# Fitting an antibody to the sheet and tail of ThiS

The binder, an antibody Fv, covers a largely hydrophobic patch of beta sheet on ThiS, a sulfur carrier protein from Bacteroidota, along with nearby lysines and a C-terminal tail ending in two glycines.

Target sequence: MKIILNNREEVFEQDKITVNQLLELKSFSFKMLVIKLNGQLIKKTDYDTTFVQDGDDLMVLHLISGG

Starting binder: VH: QVQLQESGPGLVKPSETLSLTCTVSGGSVSDEDSSWGWIRQPPGKGLEWIGSILSDGQTNYNPSLKSRVTISVDTSKNQFSLKMNSMTAADTAVYYCARIYFVIDKERPGRLITYIDYWGQGTLVTVSS VL: QSALTQPPSVSGAPGQRVAISCTGSSANIGDFDNFHWYQQLPRTAPKLLIYGNSKRASGVPDRFSGSQSGTSASLVITGLQPEDEADYFCQSADRSTDSRVFGTGTKVTVL

Backbone model:
């Protein structure tokens, strides 16, 4: 799949993966995240049930960074 | 524009729990680009961060206060609240509620620029004796 | 613990320039790359002045400017006016504690 991740194109071999699987593949290690999939906030309890697929726009942001 | 109003008792006895509520108008506590926070200022002193809550329920607390603080949201009333246990004279301060706004940092991927863009007027809380 | 240190006071005559420093105590801990500044007029709530190091909030005159270098930030007021007499607080974040941190505050006096 081909997605936009943090405003950059990213290519993954998988056709779709969960938000948690993507965080693991990209080694995102921050304790607290704000995740938006196609502009919608994804609750932390939904990270294992929300899929990222071809053409998606994903923002993975550190909650406290930048003040 | 967004407006914030603190409400709650101005006087609290030592060892009791402070309970404050912030009513939001001109905006929603469920806004996905905002979190909702509390700051205090002892008379004649500086500002101290207490904590905040995001619409997904994630909380962030000042580590020195974390054991005594709970912040919660009531979406049906468009309010958020502060509870602080075991109050002492050192907790006498003006308490502010605030909106913390998020914008994406275009220059640093994976980062936000977060800042307090609206403050309540503040409410003085005095802990007797 | 992380702290943001500001001078307790600065002063200037009307029309002069004053600068307020904001210095982080732990260069390798925090995400001090984004500093914000709040103005607190006497007996009022703070209000946003500068965000994201150098961006002015709506309605803030261009005589107020902010900058950042490393773990330090600076607020500059040019053309100092009597209404600028207030307390000024910087604010950033401590990455190690995921907590927001205010500076110690600076009283600006207009002579």
């Amino acid at each position: 799949m081909k997605i936009i991740l943090n405003n950059r194109e990213e290519v993954f071999e998988q056709d779709k993966i969960t938000v948690n699987q993507l965080l693991e593949l990209k080694s995102f290690s921050f304790k607290m995240l704000v995740i938006k999939l196609n502009g919608q906030l994804i609750k932390k309890t939904d990270y294992d049930t929300t899929f990222v697929q071809d053409g998606d726009d994903l923002m993975v942001l550190h909650l406290i960074s930048g003040g | 524009q967004v407006q914030l109003q603190e409400s709650g008792p101005g006087l609290v006895k030592p060892s009791e729990t402070l309970s404050l509520t912030c009513t939001v108008s001109g905006g929603s506590v469920s806004d996905e680009d905002s979190s909702w926070g509390w700051i205090r200022q002892p008379p004649g002193k500086g500002l101290e961060w207490i904590g905040s809550i995001l619409s997904d329920g994630q909380t962030n607390y000042n580590p020195s206060l974390k054991s005594r603080v709970t912040i919660s949201v009531d979406t049906s009333k468009n309010q958020f609240s502060l509870k602080m246990n075991s109050m002492t004279a050192a907790d006498t301060a003006v308490y502010y509620c605030a909106r913390i706004y998020f914008v994406i940092d275009k220059e640093r991927p994976g980062r936000l620029i977060t800042y307090i863009d609206y403050w309540g007027q503040g409410t003085l809380v005095t802990v007797s004796s | 613990q992380s702290a943001l240190t500001q001078p307790p006071s600065v002063s200037g005559a009307p029309g002069q320039r004053v600068a307020i420093s904001c210095t982080g105590s732990s260069a390798n801990i925090g995400d001090f790359d984004n500093f914000h500044w709040y103005q607190q007029l006497p007996r009022t709530a703070p209000k946003l002045l500068i965000y994201g190091n150098s961006k002015r909030a709506s309605g803030v005159p261009d005589r107020f400017s902010g900058s950042q270098s490393g773990t330090s930030a600076s607020l500059v007021i040019t053309g100092l006016q009597p209404e600028d007499e207030a307390d000024y607080f910087c604010q950033s974040a401590d990455r190690s504690t995921d907590s927001r941190v205010f500076g110690t505050g600076t009283k600006v006096t207009v002579l």

Nothing here is measured in a lab: the structures are predicted, and each effect is judged from the model's assessment of the interface.

Binder residues carry H: (heavy) or L: (light), numbered sequentially along each chain; unprefixed residues are the target's. Each candidate is made from and compared with the parent sequence, the best design so far.

## L:R100S

What happens when a long, charged CDR-L3 arginine becomes serine?

Result: The mutation is predicted to improve binding and is kept. L:Arg100 lay against Gly67 and hydrogen-bonded to its backbone; serine rests against Gly66. The pose shifts, bringing H:Leu54 onto Met32 and adding hydrogen bonds from H:Ser52 and H:Asp56 to the target backbone. A smaller side chain may let the tail settle differently.

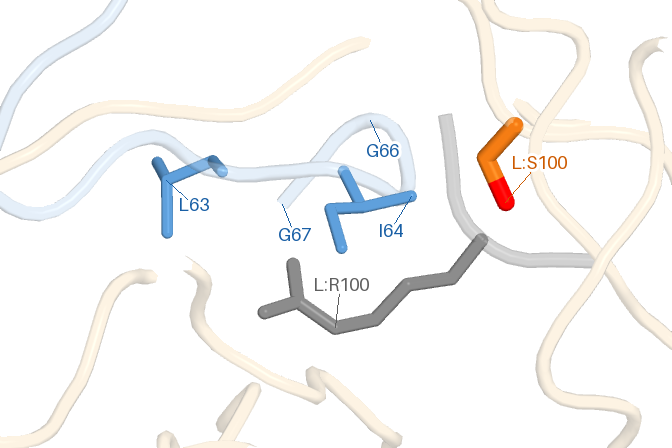
L:R100S with Leu63, Ile64, Gly66 and Gly67, showing the old side chain in gray, the new in orange and target residues in blue. Here and below, any dashes link polar atoms that lie close in one sampled model; the description keeps to bonds found in a majority of the models.

## H:S55Q

Does a longer polar side chain suit this CDR-H2 position?

Result: This candidate is far superior by the score and becomes the parent sequence. Serine grazed Leu41, and glutamine grazes both Leu41 and Lys43. Such light contacts do not explain so large a gain.

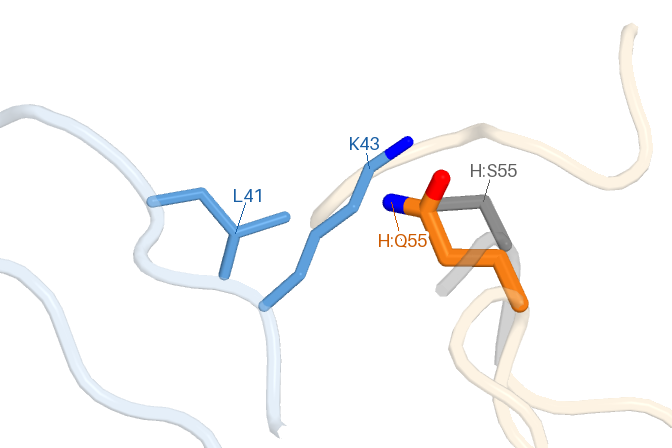
H:S55Q with Leu41 and Lys43.

## H:N60T

How does threonine compare with asparagine in CDR-H2?

Result: The swap is predicted to impair binding and is dropped. H:Asn60 packed against Lys31 and Met32, whereas threonine keeps only Met32. Its branched side chain may reach Lys31 less easily.

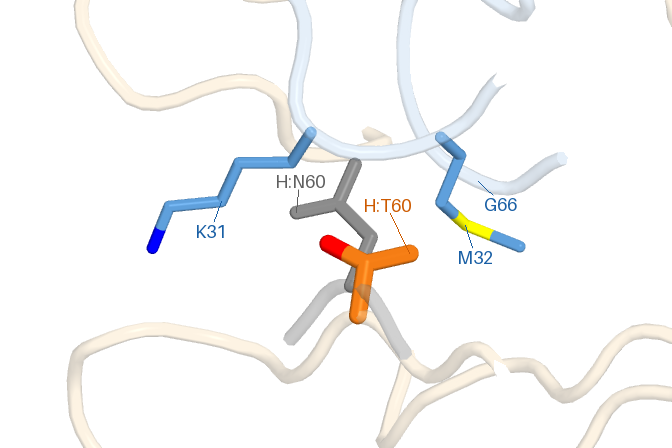
H:N60T with Lys31, Met32 and Gly66.

## H:D56G and H:G110S

What if CDR-H2 gains a glycine while CDR-H3 loses one?

Result: The pair is predicted to be very harmful and is discarded. H:Asp56 had packed against Lys43 and bonded to the Lys44 backbone, while the H:Gly110 backbone bonded to His62. The model cannot place this candidate with confidence, so its contacts are unknown, and either mutation could be responsible.

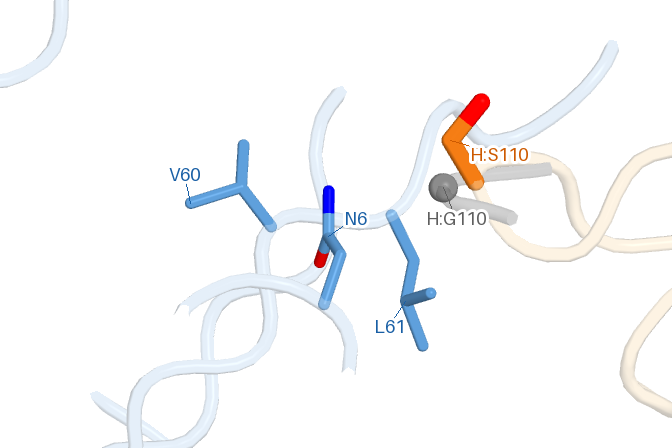
H:G110S with Asn6, Val60 and Leu61.

## H:D56E and L:S99R

What follows from lengthening the CDR-H2 acid and adding arginine to CDR-L3?

Result: These mutations are predicted to destabilize the complex greatly, so the parent sequence stays. Glutamate retains the Lys43 contact but loses aspartate's hydrogen bond to the Lys44 backbone, suggesting that charge alone is not enough. L:Arg99, like the serine, only brushes the tail. Their effects cannot be separated.

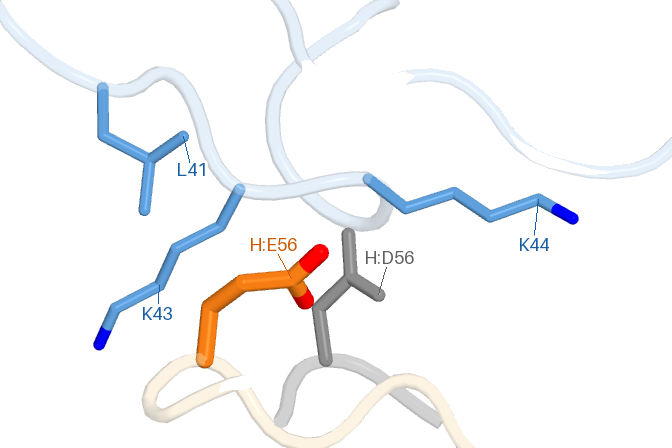
H:D56E with Leu41, Lys43 and Lys44.

## H:R111Q and L:D98E

How does removing a CDR-H3 charge combine with lengthening a CDR-L3 acid?

Result: The combination is predicted to be helpful and is carried forward. H:Gln111 gives up arginine's contact with Ile64, which L:Ala93 and L:Arg95 now cover. Where L:Asp98 only packed against Lys31, glutamate adds hydrogen bonds to His62 and the Lys31 backbone, plus a backbone bond with Gly66. This candidate alone cannot divide the credit.

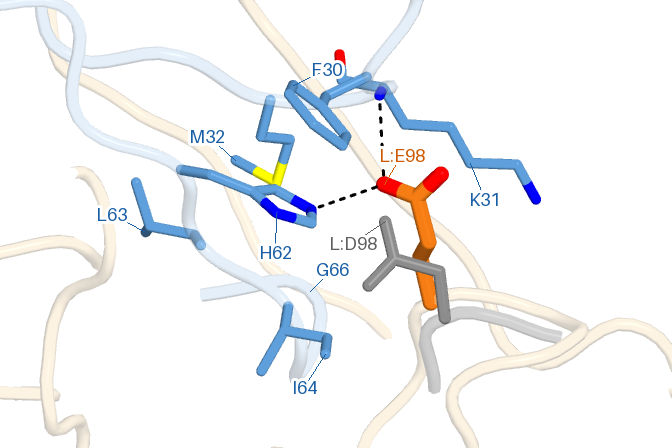
L:D98E with Phe30, Lys31, Met32, His62, Leu63, Ile64 and Gly66.

## L:E98D

What if that acid alone returns to aspartate?

Result: The reversal is inferior by the score, so L:Glu98 stays. Aspartate still touches Lys31 but loses glutamate's hydrogen bonds. Since the charge is unchanged, the extra methylene probably matters by letting the carboxylate bridge Lys31 and His62.

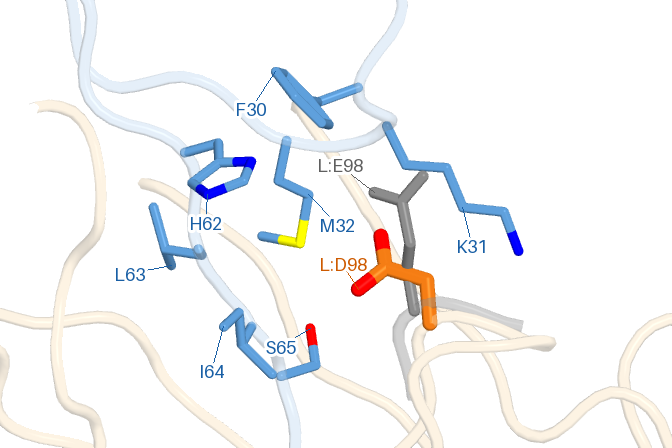
L:E98D with Phe30, Lys31, Met32, His62, Leu63, Ile64 and Ser65.

## H:F102Q

What does exchanging a CDR-H3 aromatic ring for an amide do?

Result: It is predicted to impair binding and is not kept. H:Phe102 covered Val34 and Leu63; glutamine contacts only Leu63. A broad nonpolar ring likely suits these hydrophobic side chains better.

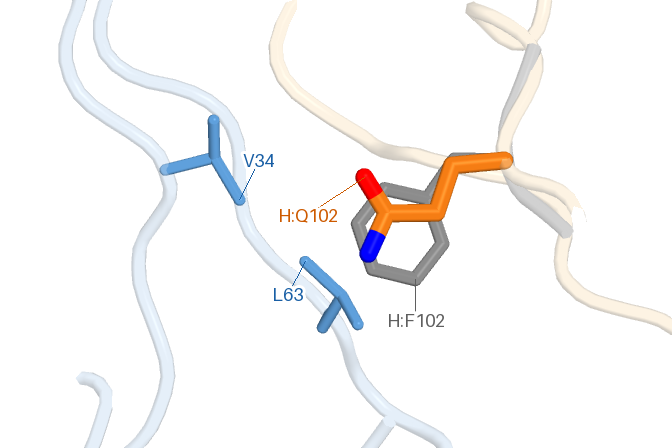
H:F102Q with Val34 and Leu63.

## H:G110L and L:E98Y

How do leucine in CDR-H3 and tyrosine in CDR-L3 fare together?

Result: By the score they are far inferior, and both are dropped. H:Leu110 preserves glycine's backbone bond with His62 and adds contact with Asn6. L:Tyr98 touches Lys31 but, like aspartate, lacks glutamate's hydrogen bonds. That loss plausibly contributes, though leucine's share is unknown.

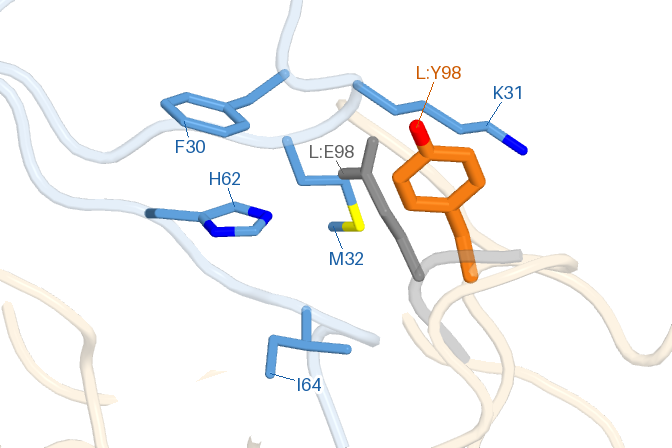
L:E98Y with Phe30, Lys31, Met32, His62 and Ile64.

## H:S52Q and H:N60W

What is the effect of enlarging two CDR-H2 residues at once?

Result: The candidate is predicted to destabilize the complex severely and is set aside. H:Gln52 loses serine's hydrogen bond to the Gly66 backbone. H:Trp60 keeps Met32 and reaches Leu63, but leaves Lys31 and Gly66. The pose shifts and H:Leu54 comes off Met32, perhaps through crowding.

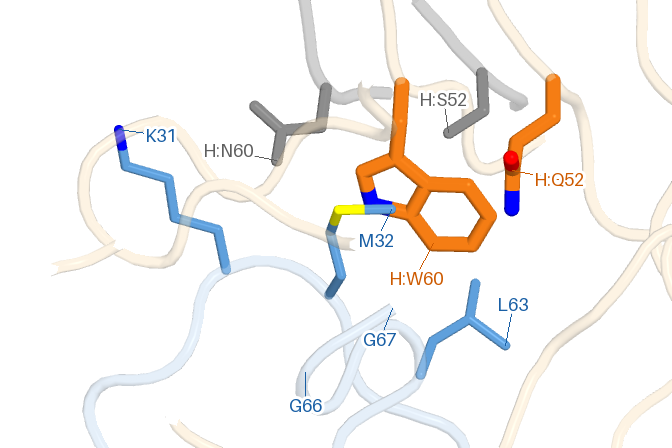
H:S52Q and H:N60W with Lys31, Met32, Leu63, Gly66 and Gly67.

## H:I100E and H:T114S

What if CDR-H3 trades isoleucine for an acid and threonine for serine?

Result: This pair is predicted to stabilize the complex and joins the parent sequence. H:Ile100 lay against Gly67; glutamate instead hydrogen-bonds to Ser65. H:Thr114 touched Leu63 and bonded to Ser65, whereas serine packs against Ser65 and forms backbone bonds with Gly66 and Gly67. Polar partners seem to suit a tail offering mostly backbone and a hydroxyl, though neither mutation is tested alone.

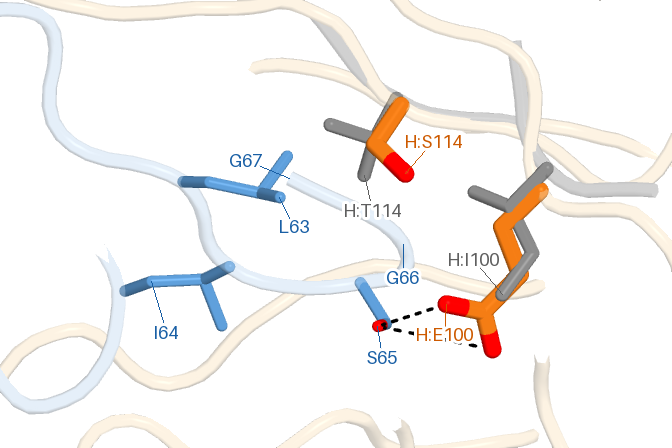
H:I100E and H:T114S with Leu63, Ile64, Ser65, Gly66 and Gly67.

## H:F102L and L:S100R

What comes of putting leucine in CDR-H3 while restoring the CDR-L3 arginine?

Result: Together they are predicted to be harmful, leaving the parent sequence unchanged. H:Leu102 keeps Leu63 but misses Val34, as glutamine did, so size may matter as well as hydrophobicity. L:Arg100 loses serine's bond to the Ser65 backbone, and H:Ser52 and H:Glu100 also release Ser65. Both mutations may contribute.

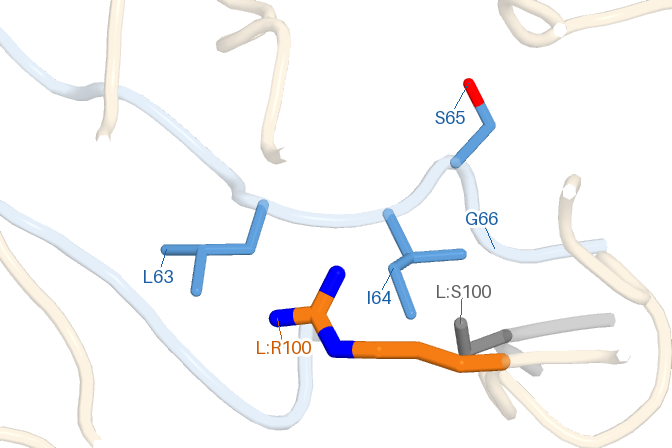
L:S100R with Leu63, Ile64, Ser65 and Gly66.

## H:L112R

How does arginine perform in place of this CDR-H3 leucine?

Result: It is predicted to impair binding sharply and is rejected. H:Leu112 nestled against Val34, Leu61 and Leu63, and its backbone bonded with His62. Arginine loses that packing and the bond, probably because a charged group is costly to bury on this hydrophobic patch.

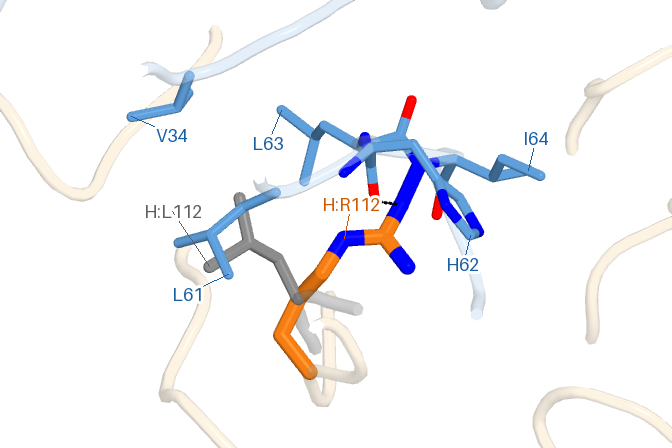
H:L112R with Val34, Leu61, His62, Leu63 and Ile64.

## H:Q58L and L:Q91S

What happens when glutamines in CDR-H2 and CDR-L3 become leucine and serine?

Result: The score marks this candidate as far inferior, and it is dropped. H:Leu58 still touches Lys44 but leaves Met32 and, lacking an amide, loses the bond to the Leu33 backbone. L:Ser91 replaces packing on Gly66 with hydrogen bonds to both terminal glycines, while H:Glu100 releases Ser65. New bonds evidently need not offset those lost.

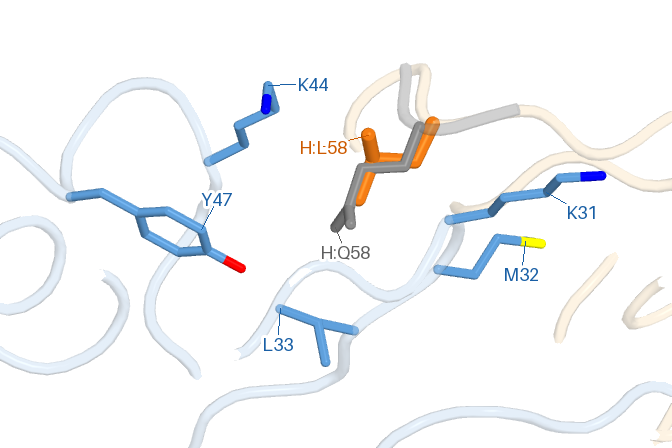
H:Q58L with Lys31, Met32, Leu33, Lys44 and Tyr47.

## L:S99I and L:S100Y

How do isoleucine and tyrosine compare with two adjacent CDR-L3 serines?

Result: The substitutions are predicted to destabilize the complex, so both serines remain. L:Ile99 merely skims Ile64, as serine did. L:Tyr100 packs against Ile64 but forfeits the Ser65 backbone bond. As with arginine, bulk at L:100 may disturb the tail, although this pair does not isolate it.

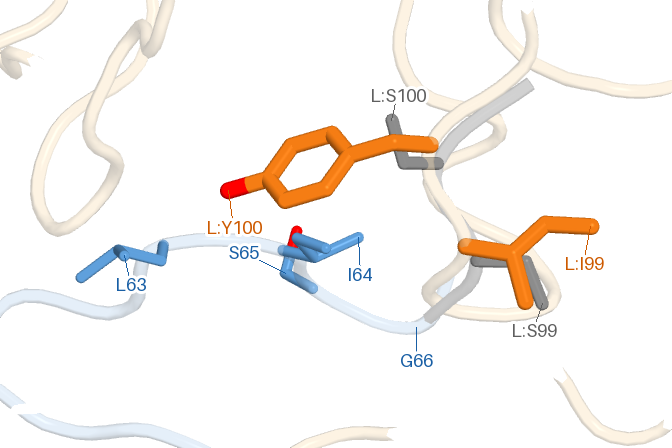
L:S99I and L:S100Y with Leu63, Ile64, Ser65 and Gly66.

## H:S35V and H:G110Q

What do valine in CDR-H1 and glutamine in CDR-H3 bring?

Result: They are predicted to be harmful and are not adopted. H:Val35 packs against Leu63, which serine only grazed, but H:Leu54 loses that contact. H:Gln110 touches Asn6 and lacks glycine's backbone bond with His62. Every replacement of H:Gly110 accompanies a loss, but always alongside another mutation.

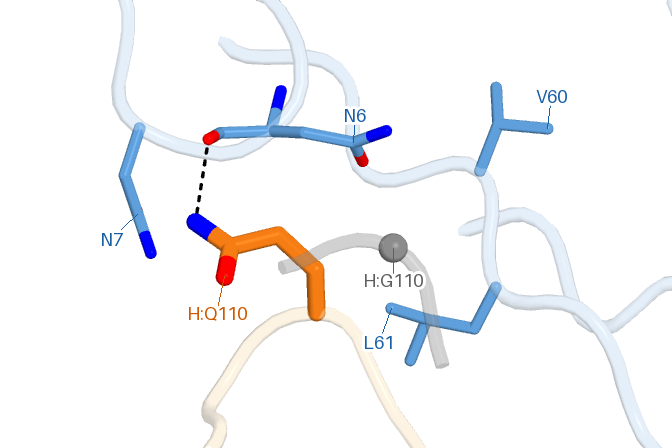
H:G110Q with Asn6, Asn7, Val60 and Leu61.

## What this target wants from a binder

The best design carries H:S55Q, H:I100E, H:R111Q, H:T114S, L:D98E and L:R100S. It is far superior to the start by the score, with a confidently predicted interface.

Final binder: VH: QVQLQESGPGLVKPSETLSLTCTVSGGSVSDEDSSWGWIRQPPGKGLEWIGSILQDGQTNYNPSLKSRVTISVDTSKNQFSLKMNSMTAADTAVYYCAREYFVIDKERPGQLISYIDYWGQGTLVTVSS VL: QSALTQPPSVSGAPGQRVAISCTGSSANIGDFDNFHWYQQLPRTAPKLLIYGNSKRASGVPDRFSGSQSGTSASLVITGLQPEDEADYFCQSADRSTESSVFGTGTKVTVL

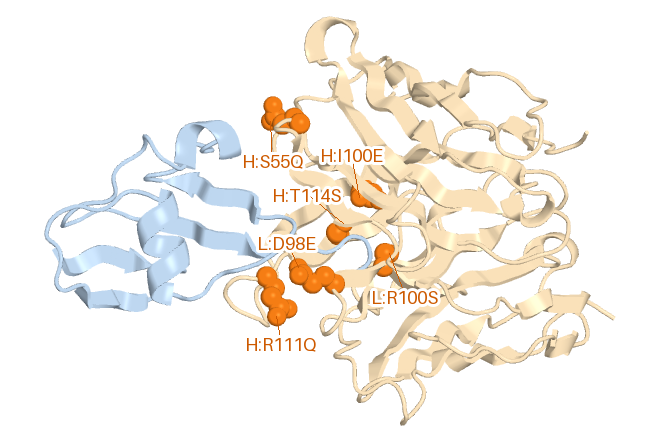
The whole final complex, with the target pale blue, the binder pale orange and side chains that differ from the start as orange spheres.

The predictions favor nonpolar cover over Val34, Leu61 and Leu63, led by leucine at H:112 and phenylalanine at H:102, with H:Leu54 and H:Ile104 alongside.

Around that patch, they favor polar side chains of the right length: L:Glu98 bridging Lys31 and His62, and H:Asn60 against Lys31 and Met32. H:Gln55 is favored for unclear reasons. Evidence for H:Asp56 and H:Gln58, which bond to the target backbone, and for H:Gly110 comes only from paired mutations.

Along Ser65, Gly66 and Gly67, they favor hydrogen-bonding partners: small serines at L:100, H:52 and H:114, together with H:Glu100 and L:His36, though only L:100 is tested alone.

The predictions argue against charged or polar residues on the hydrophobic patch, bulky replacements for the serines beside the tail, and swaps that keep a charge but lose its hydrogen bonds.